Q: The target is a phage major capsid protein from Candidatus Accumulibacter, possibly just one domain of it.

Target sequence: MSKHLCELQARKTTLVKEARSLTDPAASKKRDLTDEEVSAFDALRTRIDASSVAIGREAALIADENR

Starting binder sequence: SDDDEEDILSFMLVLKVRIQVSLEKHGIDDEESQSFIRIFEREMKRIYKRYRRKIRRAAASGNSEALEELLRRLRRKARRSKRRIAAQIREHAQ

A model of the two together, with the target as the first chain:
């Protein structure tokens, strides 16, 4: 696995962990997220989606190089 | 209580995400962004440690009025510290 692809995947893993840390306390207490928590979650989701696109792009280039 | 401590950590994570958004908005590179994040995390740990024992003691004694005051003061100090770091990010970007 390329160093760049590994770095992208590590960043995504960190973002997903943060998103979980944000939602888990509310879920365990059966309470709604606050407006601030919703806003922070939405920001994390945007960054997660962007990292998924970047990972897909890098993986596709690696596959083309290995043909 | 454990519930209040979890809520504090969640609140501090919300502030961290806001710092991360500010860093991206201002185009700060990864290494400098990590420097600001380390400063933020150090400040949040300092604030949390300052209030942790007082909060546990108030919760254990059932003094809900004192507990709510401590939580309010903690959140205010954390927000003030976050605003200070956000201003440093804006100044750095100029």
């Amino acid at each position: 696995m390329s160093k760049h692809l590994c770095e992208l995947q590590a960043r995504k893993t960190t973002l997903v962990k943060e998103a979980r840390s944000l939602t888990d306390p509310a879920a365990s207490k059966k309470r709604d997220l606050t407006d601030e928590e919703v806003s922070a979650f939405d920001a994390l989701r945007t960054r997660i989606d962007a990292s998924s696109v970047a990972i897909g792009r890098e993986a596709a280039l690696i596959a083309d190089e290995n043909r | 209580s454990d519930d209040d401590e979890e809520d504090i950590l969640s609140f501090m994570l919300v502030l961290k995400v806001r710092i991360q958004v500010s860093l991206e908005k201002h185009g700060i590179d990864d290494e400098e962004s990590q420097s600001f994040i380390r400063i933020f995390e150090r400040e949040m740990k300092r604030i949390y440690k300052r209030y942790r024992r007082k909060i546990r003691r108030a919760a254990a004694s059932g003094n809900s009025e004192a507990l709510e005051e401590l939580l309010r003061r903690l959140r205010r100090k954390a927000r003030r510290s976050k605003r200070r770091i956000a201003a440093q990010i804006r100044e750095h970007a100029q």

A: All structures and binding outcomes here are computed predictions, with no measurements behind them.

Q: Assume D3T and Q20V are introduced into the binder. Is binding predicted to drop?

A: No, it's predicted to rise, and this variant becomes the template. Thr3 gives up Asp3's contact with target Lys29, while Val20 lies against target Glu18 where Gln20 hydrogen-bonded to target Arg47. The binder shifts, bringing its Glu6 to target Lys29 and its Val17 to target Leu22. The new seating may explain the gain.

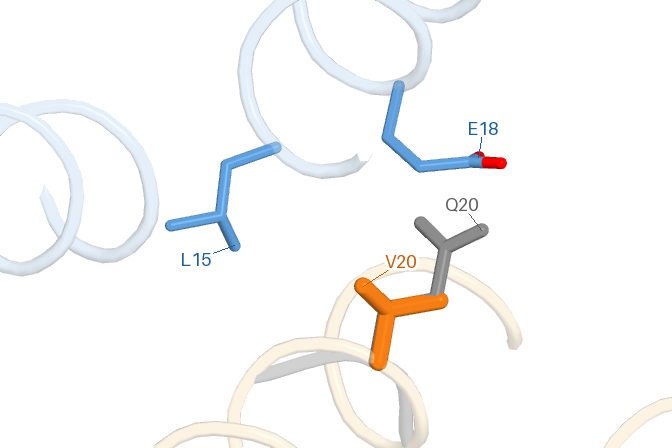
Q20V near target Leu15 and Glu18, with the old binder overlaid on the new pose, the old side chain gray, the new orange and target residues blue. In every panel, a dashed line is a polar contact in that particular model; the discussion ignores those that don't recur across predictions.

Q: Can I order L13R without worrying about losing binding?

A: Yes, binding is predicted to improve, so the template takes it. Leu13 rested on target Leu22. Arg13 lies along target Ser21 and Pro25 and hydrogen-bonds to the Ser21 backbone. Its long stem and polar tip seem to suit this spot.

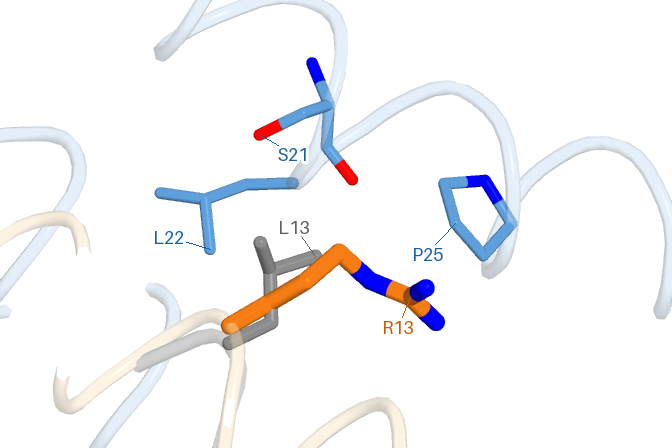
L13R with target Ser21, Leu22 and Pro25.

Q: In the computational model, do S10H and R18L tighten or loosen the complex?

A: They loosen it, so the template stays. The small Ser10 becomes a histidine touching target Leu22, Pro25 and Glu37. Leu18 trades a hydrogen bond to target Ser39 for nonpolar contact. Binder Arg13 loses target Ser21, perhaps crowded by the new ring.

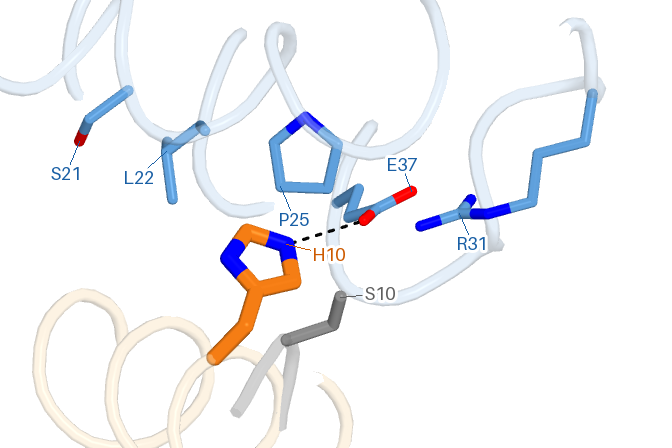
S10H with target Ser21, Leu22, Pro25, Arg31 and Glu37.

Q: Do R18L, V20Q and H92R cost us anything in binding?

A: Yes, the predicted loss is large, and no reliable complex emerges. In the template, Arg18 bonds to target Ser39, Val20 touches target Glu18, and His92 has no lasting contact. Undoing the valine may matter, but the replacements can't be separated.

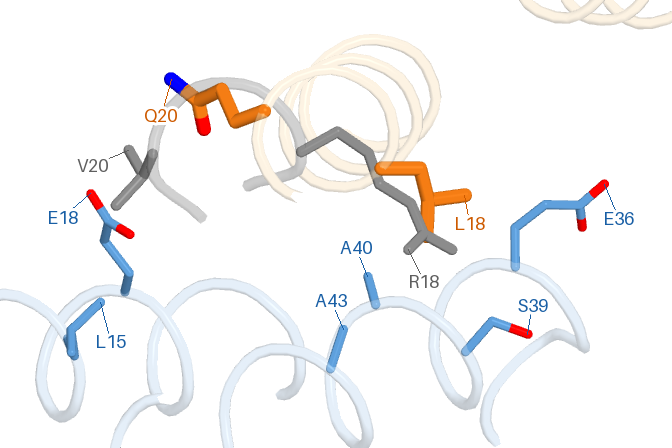
R18L and V20Q with target Leu15, Glu18, Ser39 and Ala40.

Q: Assume D4M, L23V and D30E go in. Is binding predicted to drop?

A: No, it's predicted to rise, and all three join the template. Binder positions 4 and 23 make no lasting target contact before or after. Asp30 grazed target Arg11, and Glu30 also brushes target Ala10 and Thr14. Such faint contacts don't explain the gain.

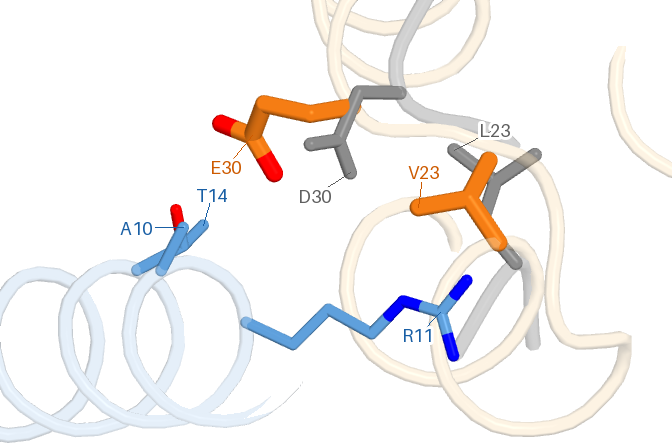
D30E and L23V with target Ala10, Arg11 and Thr14.

Q: Can I safely order R13M, E30D and Q34N?

A: No, binding is predicted to drop. Met13 touches target Ser21 and Leu22 but leaves Pro25. Asp30 forms a salt bridge with target Arg11, while the shorter Asn34 falls away from target Thr14. Binder Ser10 also loses its hydrogen bond to target Glu37. The new bridge apparently can't compensate.

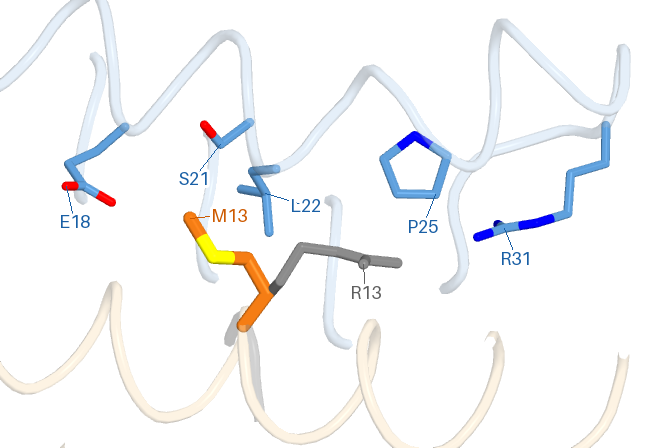
R13M with target Ser21, Leu22, Pro25 and Arg31.

Q: In the model, does G27D tighten or loosen the complex?

A: Neither; predicted binding is about the same, and the template keeps glycine. This binder loop position goes from grazing target Arg11 to forming a salt bridge with it. An exposed charge pair may gain little over contact with water.

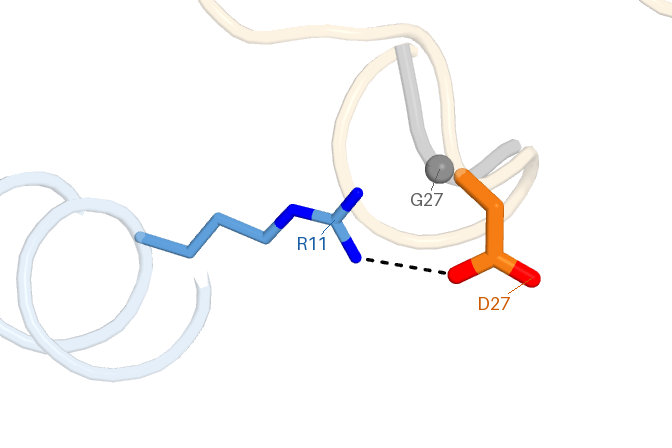
G27D with target Arg11.

Q: Do R18V and K25D cost us any binding?

A: No, they bring a predicted gain and enter the template. Val18 drops the hydrogen bond to target Ser39. Lys25 sat near the like-charged target Arg47, whereas Asp25 forms a salt bridge with it, and binder Glu24 switches its bridge from that arginine to target Arg11. Better charge matching is plausible, though neither replacement appears alone.

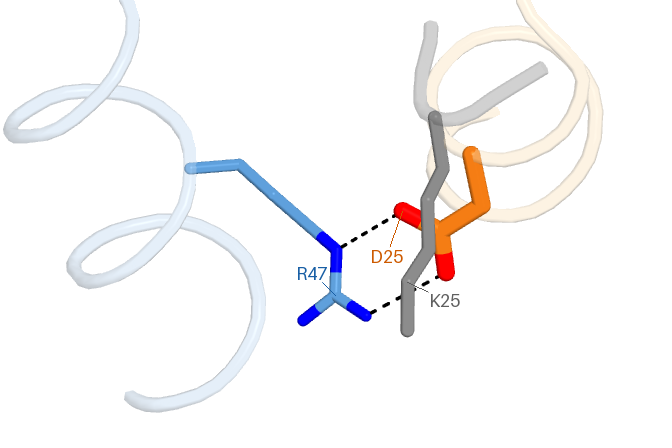
K25D with target Arg47.

Q: Assume V14G is introduced. Is binding predicted to drop?

A: Yes, sharply. Val14 nestles against target Glu36 and Glu37, and glycine loses that contact. It probably leaves a gap, and may also destabilize the binder's first helix.

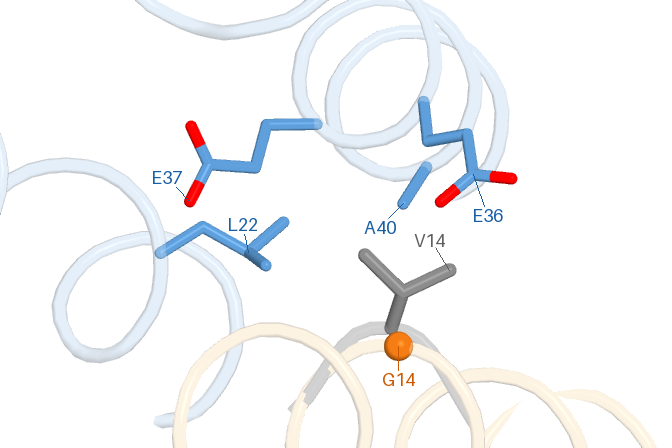
V14G with target Leu22, Glu36, Glu37 and Ala40.

Q: Can I order E24L and E30A without losing binding?

A: Yes, predicted binding holds about steady, though the template doesn't change. Leu24 loses the bridge to target Arg11 and the contact with Arg47, but lies against target Arg11 and Leu15. Ala30 swaps contact with target Ala10 for a backbone hydrogen bond to target Glu7. These exchanges may roughly cancel.

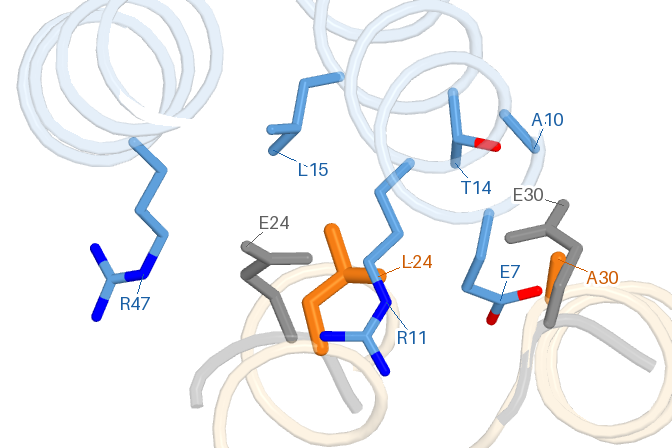
E24L and E30A with target Glu7, Ala10, Arg11, Leu15 and Arg47.

Q: In the model, do E6V and R13Q tighten or loosen the complex?

A: They loosen it. Glu6 lay against target Lys29 and paired with target Arg31, while Val6 only skims the area. Gln13 leaves target Pro25 for Ser21 and Leu22, and hydrogen-bonds to target Glu18. That seems not to offset the lost charge pair and binder Ser10's broken bond to target Glu37.

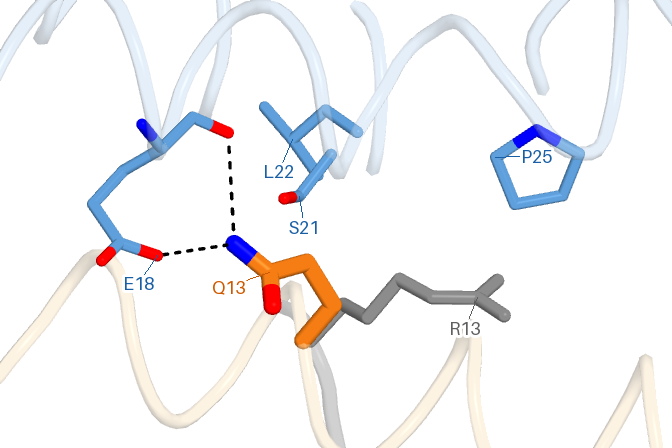
R13Q with target Glu18, Ser21, Leu22 and Pro25.

Q: Do V17S and E24R cost us anything?

A: Yes, predicted binding falls steeply, leaving no dependable pose. Val17 covers target Leu22, Ala40 and Leu44, a greasy patch ill suited to serine. Arg24 puts positive charge where glutamate sat between target Arg11 and Arg47. Either could be responsible.

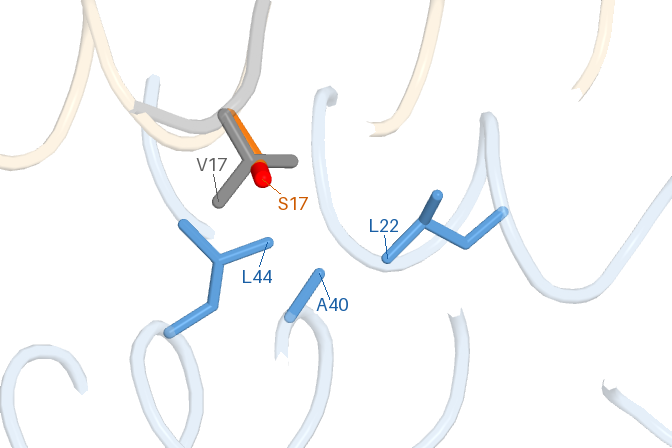
V17S, overlaid on the template's pose, with target Leu22, Ala40 and Leu44.

Q: Assume E6K and V20H are introduced. Is binding predicted to drop?

A: Yes, greatly, and the binder's placement becomes uncertain. Lysine reverses the charge that paired with target Arg31, and histidine may be too bulky for valine's place against target Glu18.

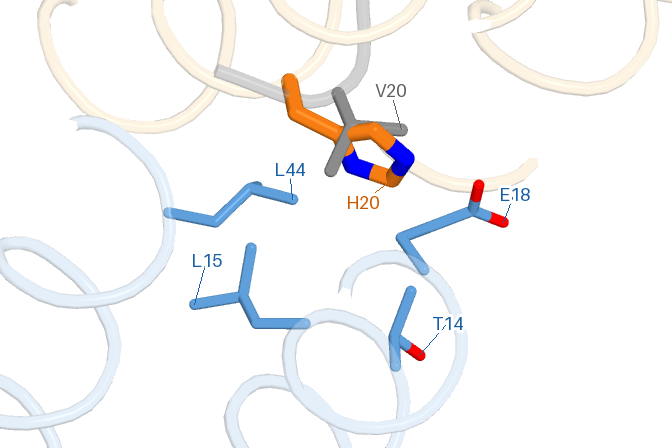
V20H with target Thr14, Leu15, Glu18 and Leu44.

Q: Can I order S10K, V14H and V17Y without worry?

A: No, a large loss is predicted, with no convincing binding arrangement. Ser10 bonded to target Glu37, Val14 touched target Glu36 and Glu37, and Val17 covered the target's nonpolar patch. Larger side chains along this helix face probably hold the proteins apart.

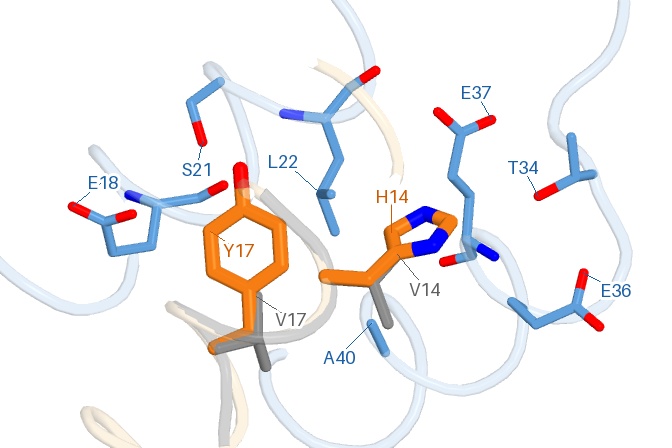
V17Y and V14H, overlaid on the template's pose, with target Leu22, Glu36, Glu37 and Ala40.

Q: In the model, do V20T, D25Y and E30R tighten or loosen the complex?

A: They loosen it a great deal. Thr20 keeps valine's contact with target Glu18 and adds a hydrogen bond. But Tyr25 loses the bridge to target Arg47, Arg30 scarcely reaches target Ala10, and binder Glu24 abandons target Arg11 for Arg47. Removing acids near these arginines is a likely cause.

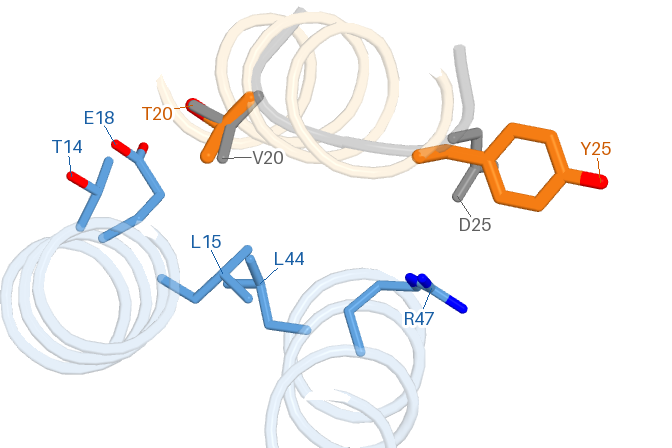
V20T and D25Y with target Leu15, Glu18 and Arg47.

Q: Do S10D and V21I cost us binding?

A: Yes, a loss is predicted. Asp10 pairs with target Lys29 and Arg31, but now faces target Glu37 with like charge where serine made a hydrogen bond. Ile21 extends valine's contact with target Arg47 to Ala43 and Leu44. Repulsion or added bulk may outweigh these gains.

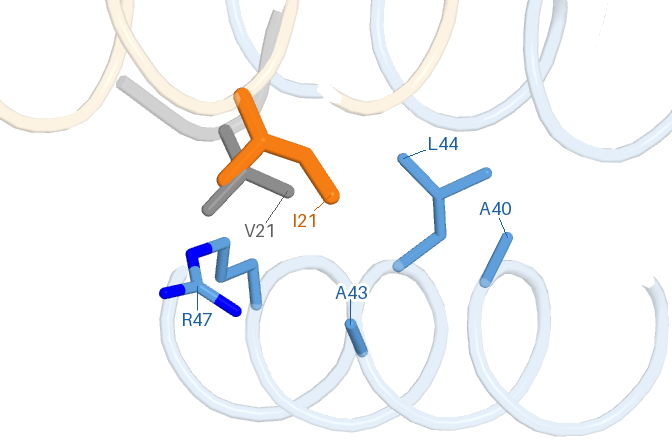
V21I with target Ala40, Ala43, Leu44 and Arg47.

Q: Assume E6R and K16R are introduced. Is binding predicted to drop?

A: Yes, by a lot. Arg16 preserves lysine's salt bridge with target Glu18. Arg6 loses the bridge to target Arg31 and puts positive charge beside target Lys29. That makes it the likelier culprit, consistent with the variants carrying E6V and E6K.

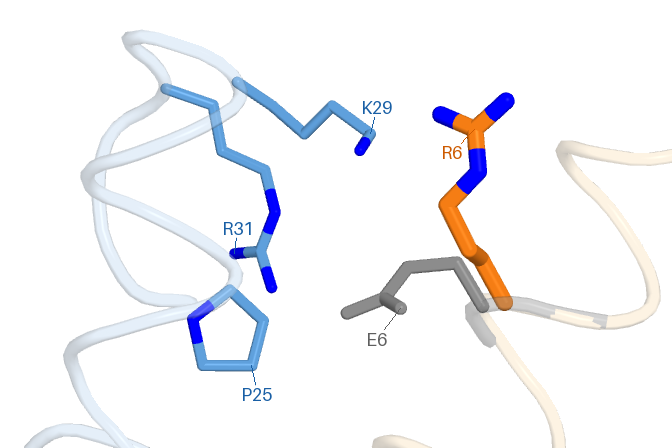
E6R with target Pro25, Lys29 and Arg31.

Q: Which design comes out best overall?

A: The template carrying D3T, D4M, L13R, R18V, Q20V, L23V, K25D and D30E. It is predicted to bind far better than the start, with a confidently modelled interface.

Its sequence is: SDTMEEDILSFMRVLKVVIVVSVEDHGIDEEESQSFIRIFEREMKRIYKRYRRKIRRAAASGNSEALEELLRRLRRKARRSKRRIAAQIREHAQ

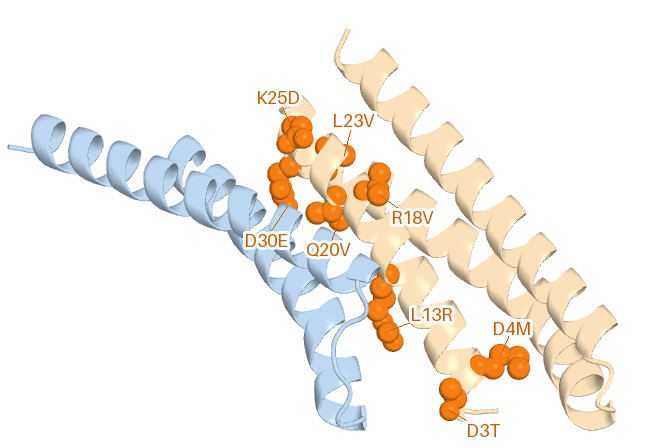
The whole final complex, with the target pale blue, the binder pale orange and side chains that differ from the start as orange spheres.

Q: What does this target want from a binder?

A: The predictions favor compact nonpolar side chains along the binder's first helix: Val14 against target Glu36 and Glu37, Val17 on target Leu22, Ala40 and Leu44, and Val20 against target Glu18. Around them, they favor Ser10 bonding to target Glu37, Arg13 reaching target Pro25, and a positive residue at 16 for target Glu18.

At the ends they favor acids, with Glu6 facing target Lys29 and Arg31, and Asp25 facing target Arg47. Binder position 24 takes glutamate, or leucine when paired with Ala30.

They disfavor stripping Val14, bulky or polar replacements for the central valines, and positive charge at binder positions 6, 24 and 30, though most of that evidence comes from combined replacements. An extra salt bridge alone need not improve predicted binding.